The target is a Nudix hydrolase domain-containing protein from Clostridium thermobutyricum.

Target sequence: MFFQEVLGNTEIIREKINFRLAMRAVILNENKILLIKTNRGDFIFPGGGVKSGETYNEALKREVIEESGYIIDTVGENLGTIVERKIDEFDKESMFDMTSMYYLCDLSGEKTSQNLDDYEREQEFSPVWTTIDEALSKNEKIIEDEKDIMNPWVERETLALRKVKEYISQ

Starting binder sequence: MNLKDFKIDIDISKASKLERFMKDDELYLLFIMEDGNAYLFNIETGEVVEKLSKEEFEERLEELRSQ

This is the structural model for those sequences.
């Protein structure tokens, strides 16, 4: 693994933990990366939670096709993990604990239509090829100017973008 | 139907206690369900590595925390 990071409060202890596991795709082509842009202007890696009964490969391939219409050919190296720990938003007696894993992926060259869920449609999830620097600039500005209304994932996905930038600069 | 999907149908979100740890550059999750069944899970492979009794879980948990 290239990176292992922790976000949030590591000092708060709760016995009940709402654990989530998410797979996220790092898809590079020349100097561009495939990301999802939301209607709030932030950029995120395509991916999502692993469903009960799925393998990691199945979850990642499913999420990327659903959110972007792009079809993954191979799931490659695990670049790293980000752990988010905070008091659960919906149950203050529980800890929210999510492990996001970021995998290098190659596309098949085929593309189909998105199949967004209601939340993703509301956010207008749109696949875009952009530079890492452009995505970082936009996300960092949102964190600086709109922290109280930004999407809850912006800090995590921005940290991941910084790590991917470090990785490709070696 | 994927046979691995049937084999690993545990809803970890319902664990009553869990501990994440690193061993040999791999991430593991040690967790126990409310029914007393406990598991060692490799986060990177997505596989249950070992099933544990409640007593084994408590011993393993204490060992992790006594570093």
């Amino acid at each position: 693994m290239f990176f292992q990071e922790v976000l949030g409060n590591t000092e708060i202890i709760r016995e009940k933990i709402n654990f989530r596991l998410a797979m996220r795709a790092v898809i590079l082509n020349e100097n561009k990366i495939l990301l999802i842009k939301t209607n709030r202007g932030d950029f995120i890696f395509p991916g999502g939670g692993v469903k009960s009964g799925e393998t990691y490969n199945e979850a990642l391939k499913r999420e990327v096709i659903e959110e972007s219409g792009y079809i993954i050919d191979t799931v490659g190296e695990n670049l790293g993990t980000i752990v988010e720990r905070k008091i659960d938003e919906f149950d203050k007696e529980s800890m929210f604990d999510m492990t996001s894993m970021y995998y290098l992926c190659d596309l098949s060259g085929e593309k189909t239509s998105q199949n967004l869920d209601d939340y993703e449609r509301e956010q207008e999830f749109s696949p875009v090829w952009t530079t890492i620097d452009e995505a970082l600039s936009k996300n960092e500005k949102i964190i600086e100017d709109e922290k109280d209304i930004m999407n809850p994932w912006v800090e995590r996905e921005t940290l991941a973008l910084r790590k991917v930038k470090e990785y490709i600069s070696q | 139907m994927n046979l691995k999907d049937f084999k690993i149908d545990i809803d970890i979100s319902k664990a009553s206690k869990l501990e994440r740890f690193m061993k040999d550059d791999e991430l593991y999750l040690l967790f126990i369900m409310e029914d007393g069944n406990a598991y060692l899970f490799n986060i990177e492979t997505g596989e249950v590595v070992e099933k544990l009794s409640k007593e084994e879980f408590e011993e393993r948990l204490e060992e992790l925390r006594s570093q």

Every structure and effect described here is a model's prediction, and none has been tested by experiment.

The first candidate carries I12F and G46A, and is predicted to associate with the target far more readily than the starting design. The starting binder cannot be placed on the target with any confidence. Now F12, in a binder loop, rests against the target's F19, while A46, in the binder's fourth strand, meets the target's Y56. An added ring and an added methyl group plausibly give these two aromatic residues something to settle against, although the shares of the two edits cannot be separated. This candidate becomes the reference.

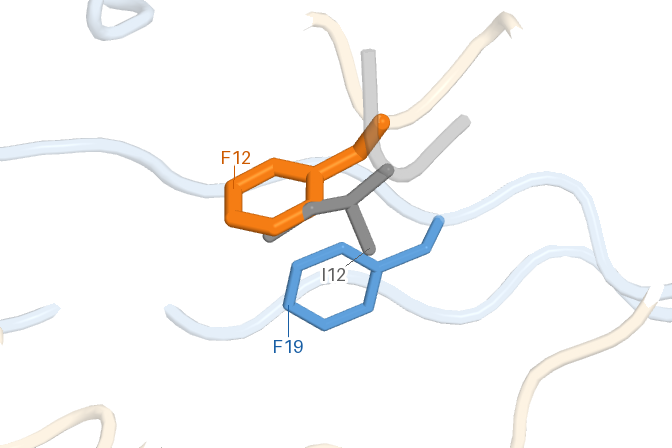
The I12F edit beside target F19, with the old side chain in gray, the new one in orange and target residues in blue. Only one of the repeated predictions is pictured each time, with dashes for its possible hydrogen bonds; the text counts only contacts that most of the models share.

What F12M, L18W and F41I together produce is much weaker predicted binding. In the reference, binder F12 lies on target F19, L18 in the first strand covers target I17 and F19, and F41 in the third strand grazes target Y56. After the edits no reliable binding arrangement remains. Disturbing two partners of F19 at once is a likely cause, but no single edit can be blamed, and all three are discarded.

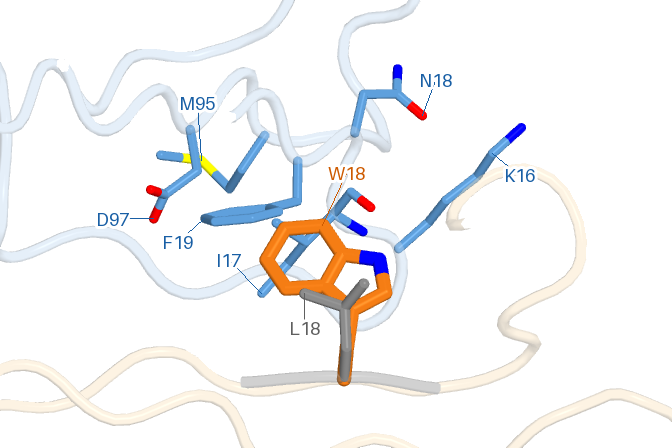
The L18W edit, laid onto the earlier design's pose, near target I17, N18 and F19.

As long as I10K is included, the binder is expected to fall far short of the reference. Binder I10, a loop residue, only brushes target S52, yet with lysine there the model finds no convincing placement. So faint a contact does not explain the loss. The isoleucine may instead support the binder's own structure, and it is kept.

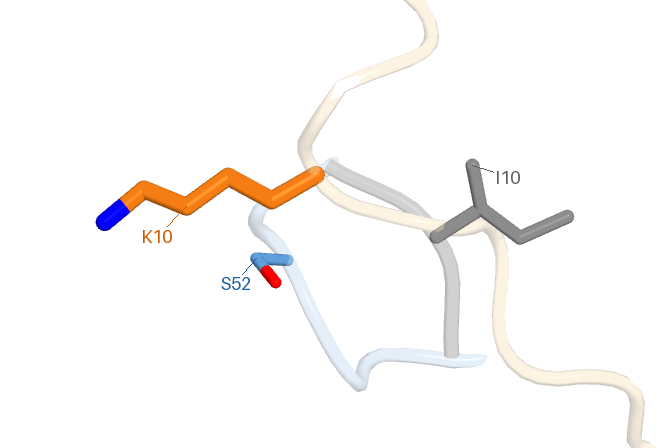
The I10K edit near target S52.

I43A makes predicted binding much weaker. From its loop, binder I43 presses against target F19 and forms a backbone hydrogen bond to target Y56. Alanine could in principle keep that bond, but the complex as a whole becomes uncertain. This suggests that the nonpolar bulk of isoleucine is needed here, and the reference is unchanged.

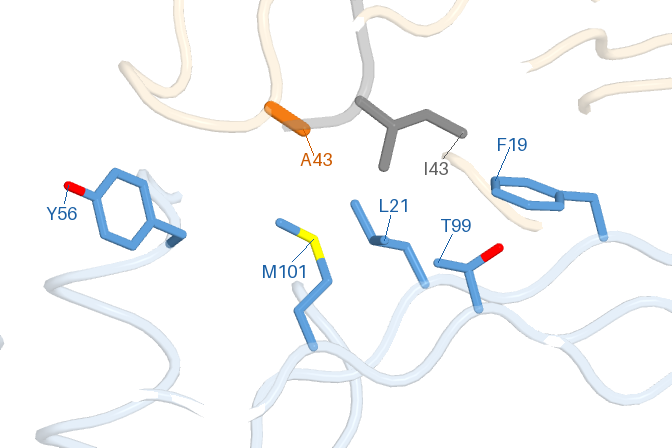
The I43A edit among target F19, L21, Y56 and M101.

As a result of E44M, predicted affinity toward the target is gained. The glutamate in this binder loop lies against target M1 and M101, whereas the methionine lies against M1 and T81. A flexible, uncharged side chain probably suits these largely nonpolar neighbors better than a carboxylate does. The gain comes even though binder M22 loses its packing on target Q4 and binder E19 approaches the like charge of target D97. The candidate becomes the reference.

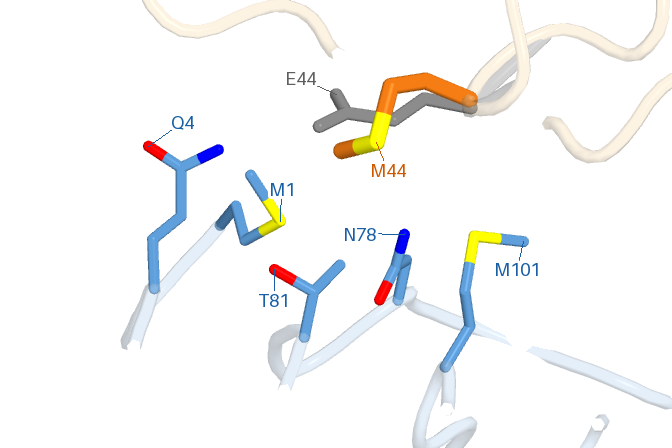
The E44M edit near target M1, T81 and M101.

When introduced together, I8P, M22I and A46G severely impair modelled binding. Binder I8 forms backbone hydrogen bonds with the target loop at G53 and E54 and leans on target Y56, while P8, which has no amide hydrogen to donate, keeps no lasting contact. G46 scarcely reaches Y56, and binder position 22 loses its faint touch on target Q4. The salt bridge from binder E19 to target R85 also goes, as does the packing of binder R20 on target D97. Lost backbone pairing and a poorly covered Y56 could both contribute, and the set is dropped.

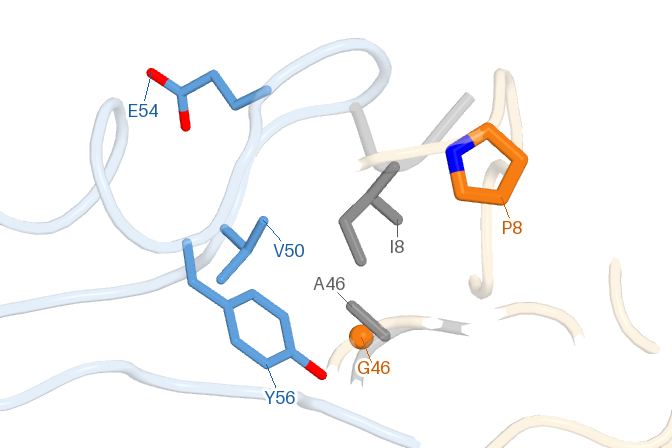
The I8P and A46G edits near target V50, E54 and Y56.

The K4L candidate is predicted to associate about as readily as the reference. Binder K4, in the N-terminal loop, has no persistent partner. Leucine pairs its backbone with target Y56 and N57 and nestles against target Y56, V75 and Y103, while binder D5 gains a hydrogen bond to N57. These contacts look chemically well matched, and they do not explain why no benefit appears. The reference stays as it is.

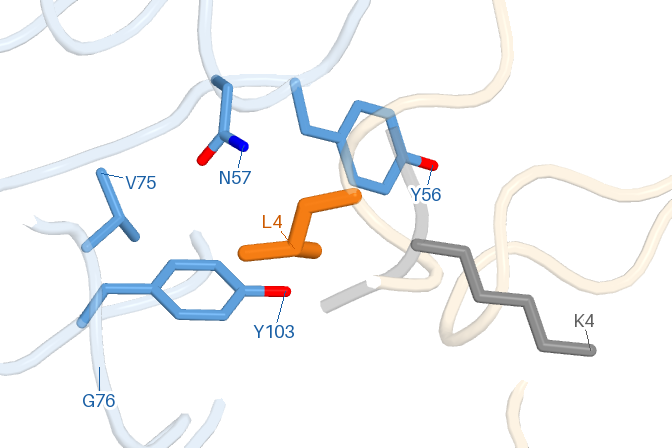
The K4L edit near target Y56, N57, V75 and Y103.

With F6R and F12Q, the computed result is much weaker binding. Binder R6 skims target E54, T55 and Y56 just as the phenylalanine did. Q12 still lies on target F19, and adds packing on L21 and hydrogen bonds to the target backbone at F19, L21 and V50. However, the binder shifts, gaining some contacts along the target's I17 and F19 while binder E19 and R20 lose their respective holds on target R85 and D97. The new bonds apparently fail to make up for what is displaced, and neither edit is retained.

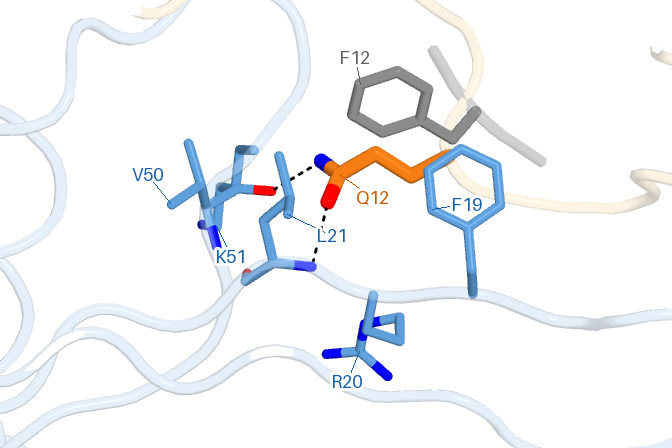
The F12Q edit near target F19, L21 and V50.

With K4L, F6Q and I8V included, the binder is expected to outbind the reference. Binder L4 again engages target Y56, N57, V75 and Y103, and binder D5 again bonds to N57. Q6 remains at the fringe of target E54 to Y56. V8 preserves the backbone bonds to target G53 and E54 and the contact with Y56, and also meets target V50. Since K4L alone made little difference, the gain seems to need at least one of the other edits, perhaps in concert with the leucine. All three pass into the new reference.

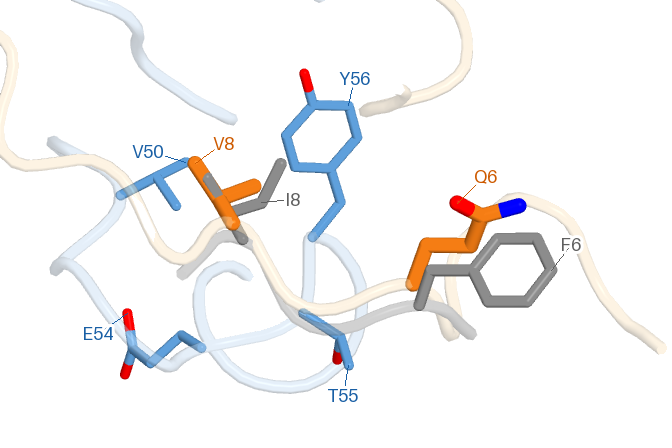
The I8V and F6Q edits near target V50, E54, T55 and Y56.

D25N and I43V together make modelled binding much weaker. The loop residue D25 of the binder makes a backbone hydrogen bond to target Q4, which N25 does not sustain. V43 keeps the bond to target Y56, but trades target F19 and L21 for M101, which binder M44 now also touches. Binder E19, R20 and L27 lose contacts with target R85, D97 and T81, respectively. The result agrees with I43A in suggesting that position 43 should not shrink, although D25N may share responsibility. Both edits are set aside.

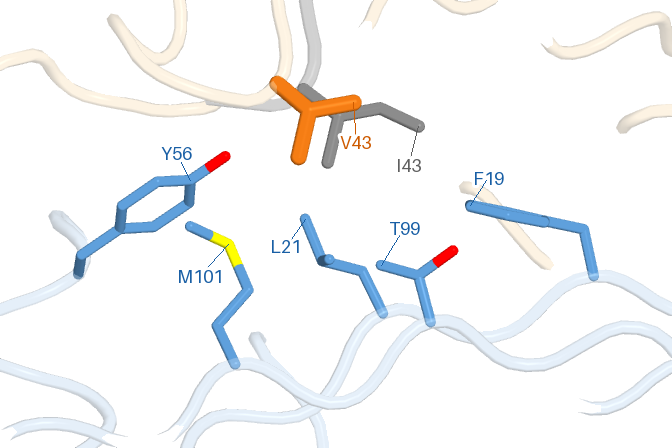
The I43V edit among target F19, L21, Y56 and M101.

As a result of L27F, a great deal of predicted affinity is lost. Binder L27, in the second strand, sits on T81 and V83 of a target strand. The phenylalanine keeps T81 but leaves V83 for target M1 and Q4. Meanwhile the bridge from binder E19 to target R85, the packing of binder R20 on target D97 and the bond from binder D25 to target Q4 all disappear. The ring is probably too bulky for the site and unsettles its neighbors, so leucine stays.

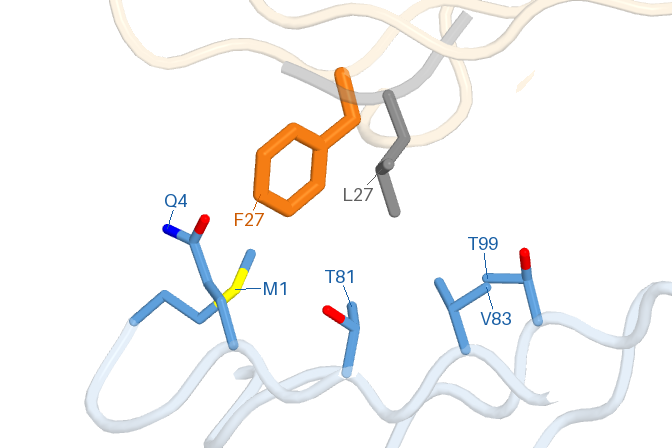
The L27F edit near target M1, Q4, T81 and V83.

When introduced into this binder, L3P improves predicted binding. Binder L3 has no regular contact with the target, and proline only grazes target Y56, though elsewhere binder M44 regains target M101. Direct contact explains little here. Proline may restrict the N-terminal loop to a shape that presents the neighboring L4 well. This candidate is the new reference.

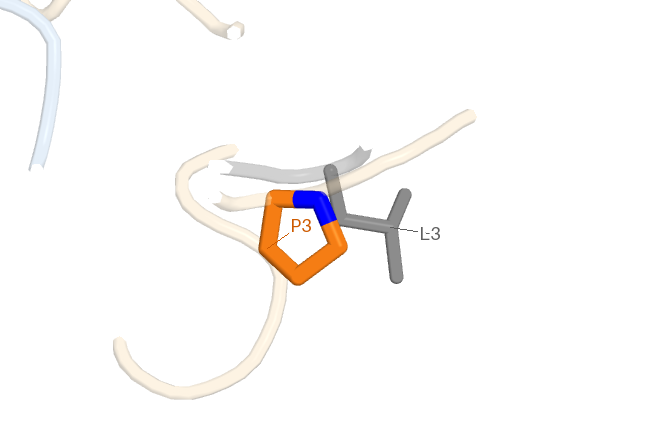
The L3P edit, with no target residue close enough to be drawn.

The L18F candidate is predicted to associate less readily than the reference. Either side chain at this binder strand position covers target I17 and F19. Binder K7 gains a hydrogen bond to the backbone of target G53 and binder V8 packs on target V50, but binder R20 no longer rests on target D97. Together with the earlier candidate containing L18W, this hints that an aromatic ring fits less well here than leucine, which is retained.

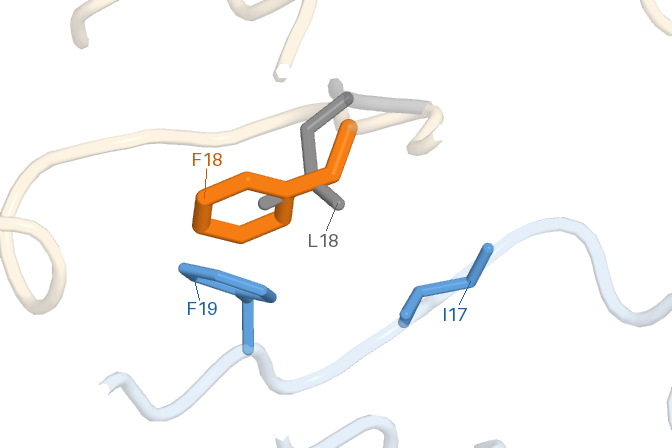
The L18F edit beside target I17 and F19.

What R65K produces, according to the model, is essentially unaltered binding. Binder R65, in the helix near the C terminus, just reaches target E15 and I17, and lysine makes no sustained contact. The position appears peripheral, and the edit is not adopted.

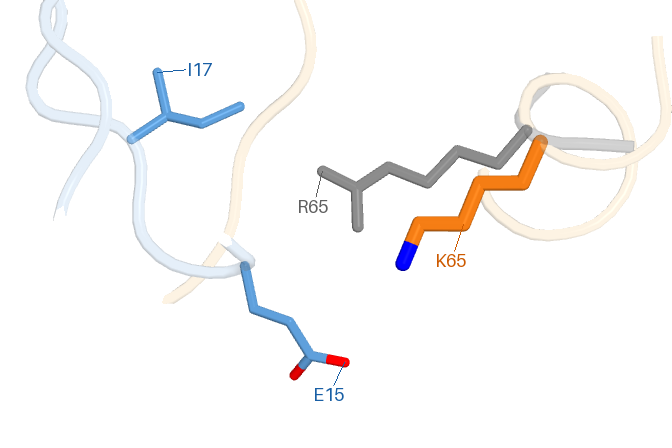
The R65K edit near target E15 and I17.

With E19D in place, the binder is expected to track the reference closely. The shorter acid in the binder's first strand keeps the salt bridge to target R85 and also touches target I17. Charge seems to matter more here than side-chain length. With nothing clearly gained, E19 remains.

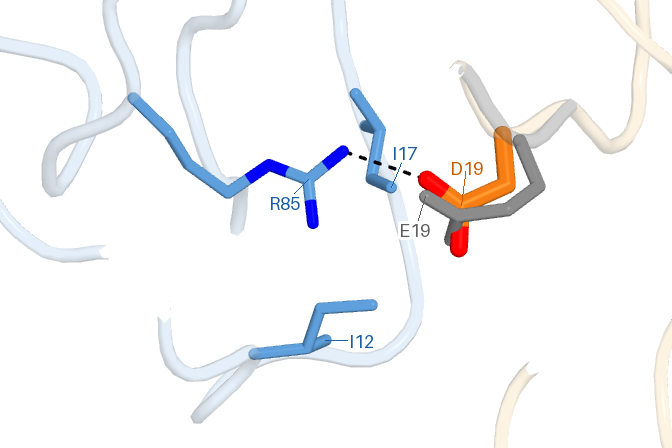
The E19D edit near target I17 and R85.

D5Q, F12I and L29Q make computed binding much weaker. Binder position 5 loses a marginal contact with target N57 and still brushes T55. I12 touches target F19 and L21, and Q29, in the binder's second strand, stays against F19 as the leucine did. Target F19 thus keeps its neighbors, but one is no longer aromatic and another is polar, which probably suits its ring less well. Although binder I43 picks up target M101, binder R20, D25 and L27 lose contacts with target D97, Q4 and T81, respectively. The edits cannot be judged separately, and none is kept.

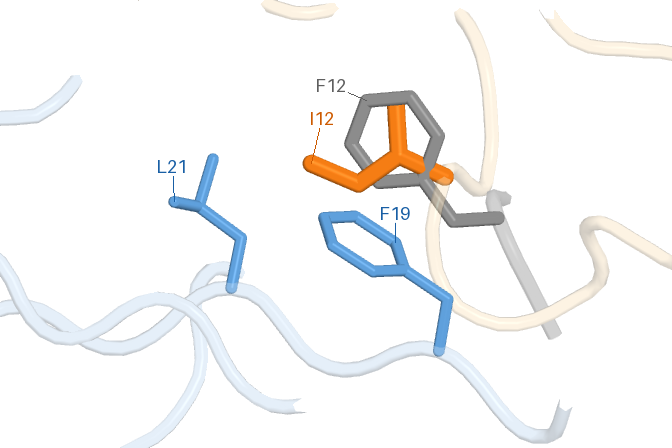
The F12I edit beside target F19 and L21.

As a result of L4Y, modelled affinity is lost. Like the leucine, binder Y4 forms backbone hydrogen bonds with target T55 and N57 and lies against target V75 and Y103, and it additionally packs on N57. Binder V8 gains target V50, while binder M44 loses target M101. These small changes do not clearly account for the decline, though the larger, more polar ring may fit less comfortably. The reference keeps L4.

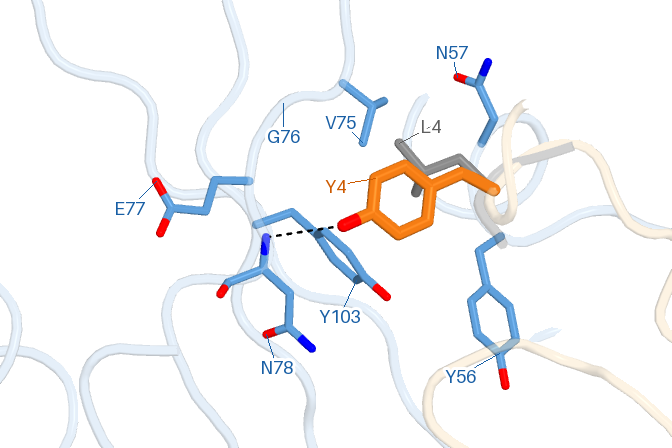
The L4Y edit near target N57, V75 and Y103.

When introduced together, D5S, F12M and R20K greatly impair predicted binding. Binder S5 brushes only target T55, and M12 still touches target F19. In the first strand, binder K20 keeps the arginine's contact with target V83 and its salt bridge to target D97. It gives up packing on D97, but adds a hydrogen bond to target T99 and avoids the like charge of target R85. Elsewhere, binder E19 loses R85 and binder L27 leaves target T81 and V83. Either the ring at position 12 or the arginine may help hold the binder in register, and the edits are not carried forward.

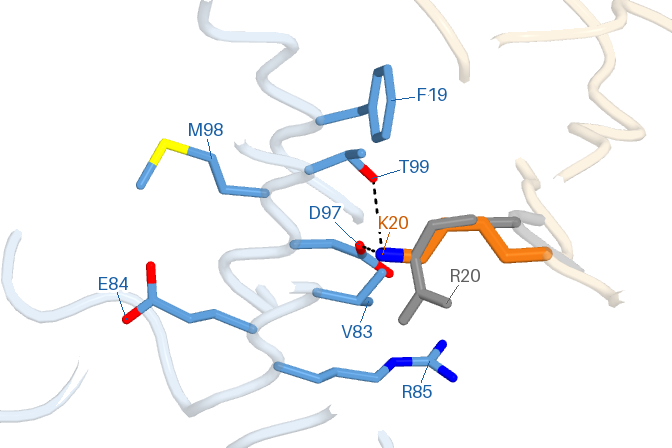
The R20K edit near target V83, R85, D97 and T99.

The best design overall is therefore the reference established by L3P, which carries L3P, K4L, F6Q, I8V, I12F, E44M and G46A. It is predicted to bind far better than the starting design, through a confidently modelled interface.

Final binder sequence: MNPLDQKVDIDFSKASKLERFMKDDELYLLFIMEDGNAYLFNIMTAEVVEKLSKEEFEERLEELRSQ

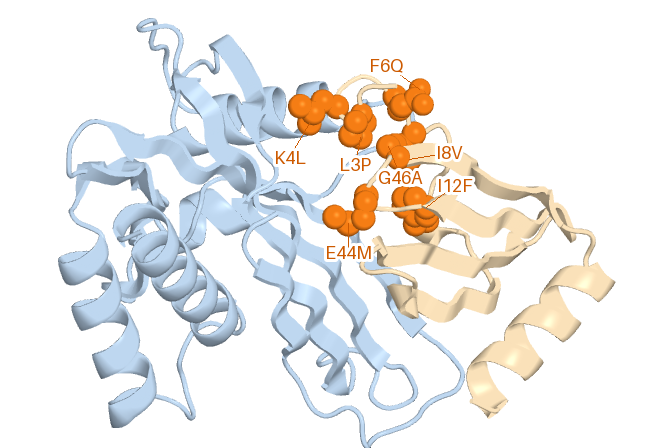
The whole final complex, with the target in pale blue, the binder in pale orange and the side chains that differ from the start as orange spheres.

The predictions favor a binder that surrounds target F19 with nonpolar side chains: phenylalanine at 12, leucine at 18 and 29, and isoleucine at 43. Every candidate that replaces F12 fares much worse, though always in company with other edits. Around target Y56 they favor alanine at binder position 46 and an N-terminal loop that bonds through its backbone to target G53, E54, T55 and N57, with proline at 3, valine at 8 and a leucine at 4 that reaches target V75 and Y103.

Across the target's strands, the preferred binder residues are leucine at 27 for T81 and V83, methionine at 44 for M1, T81 and M101, either acid at 19 for R85, and arginine at 20 for D97, with D25 bonding to target Q4. The predictions argue against aromatic rings at binder positions 4, 18 and 27, a smaller residue at 43, lysine at 10 and, less certainly, proline at 8. They also discourage edits that add local contacts while loosening the binder's hold on target R85 and D97.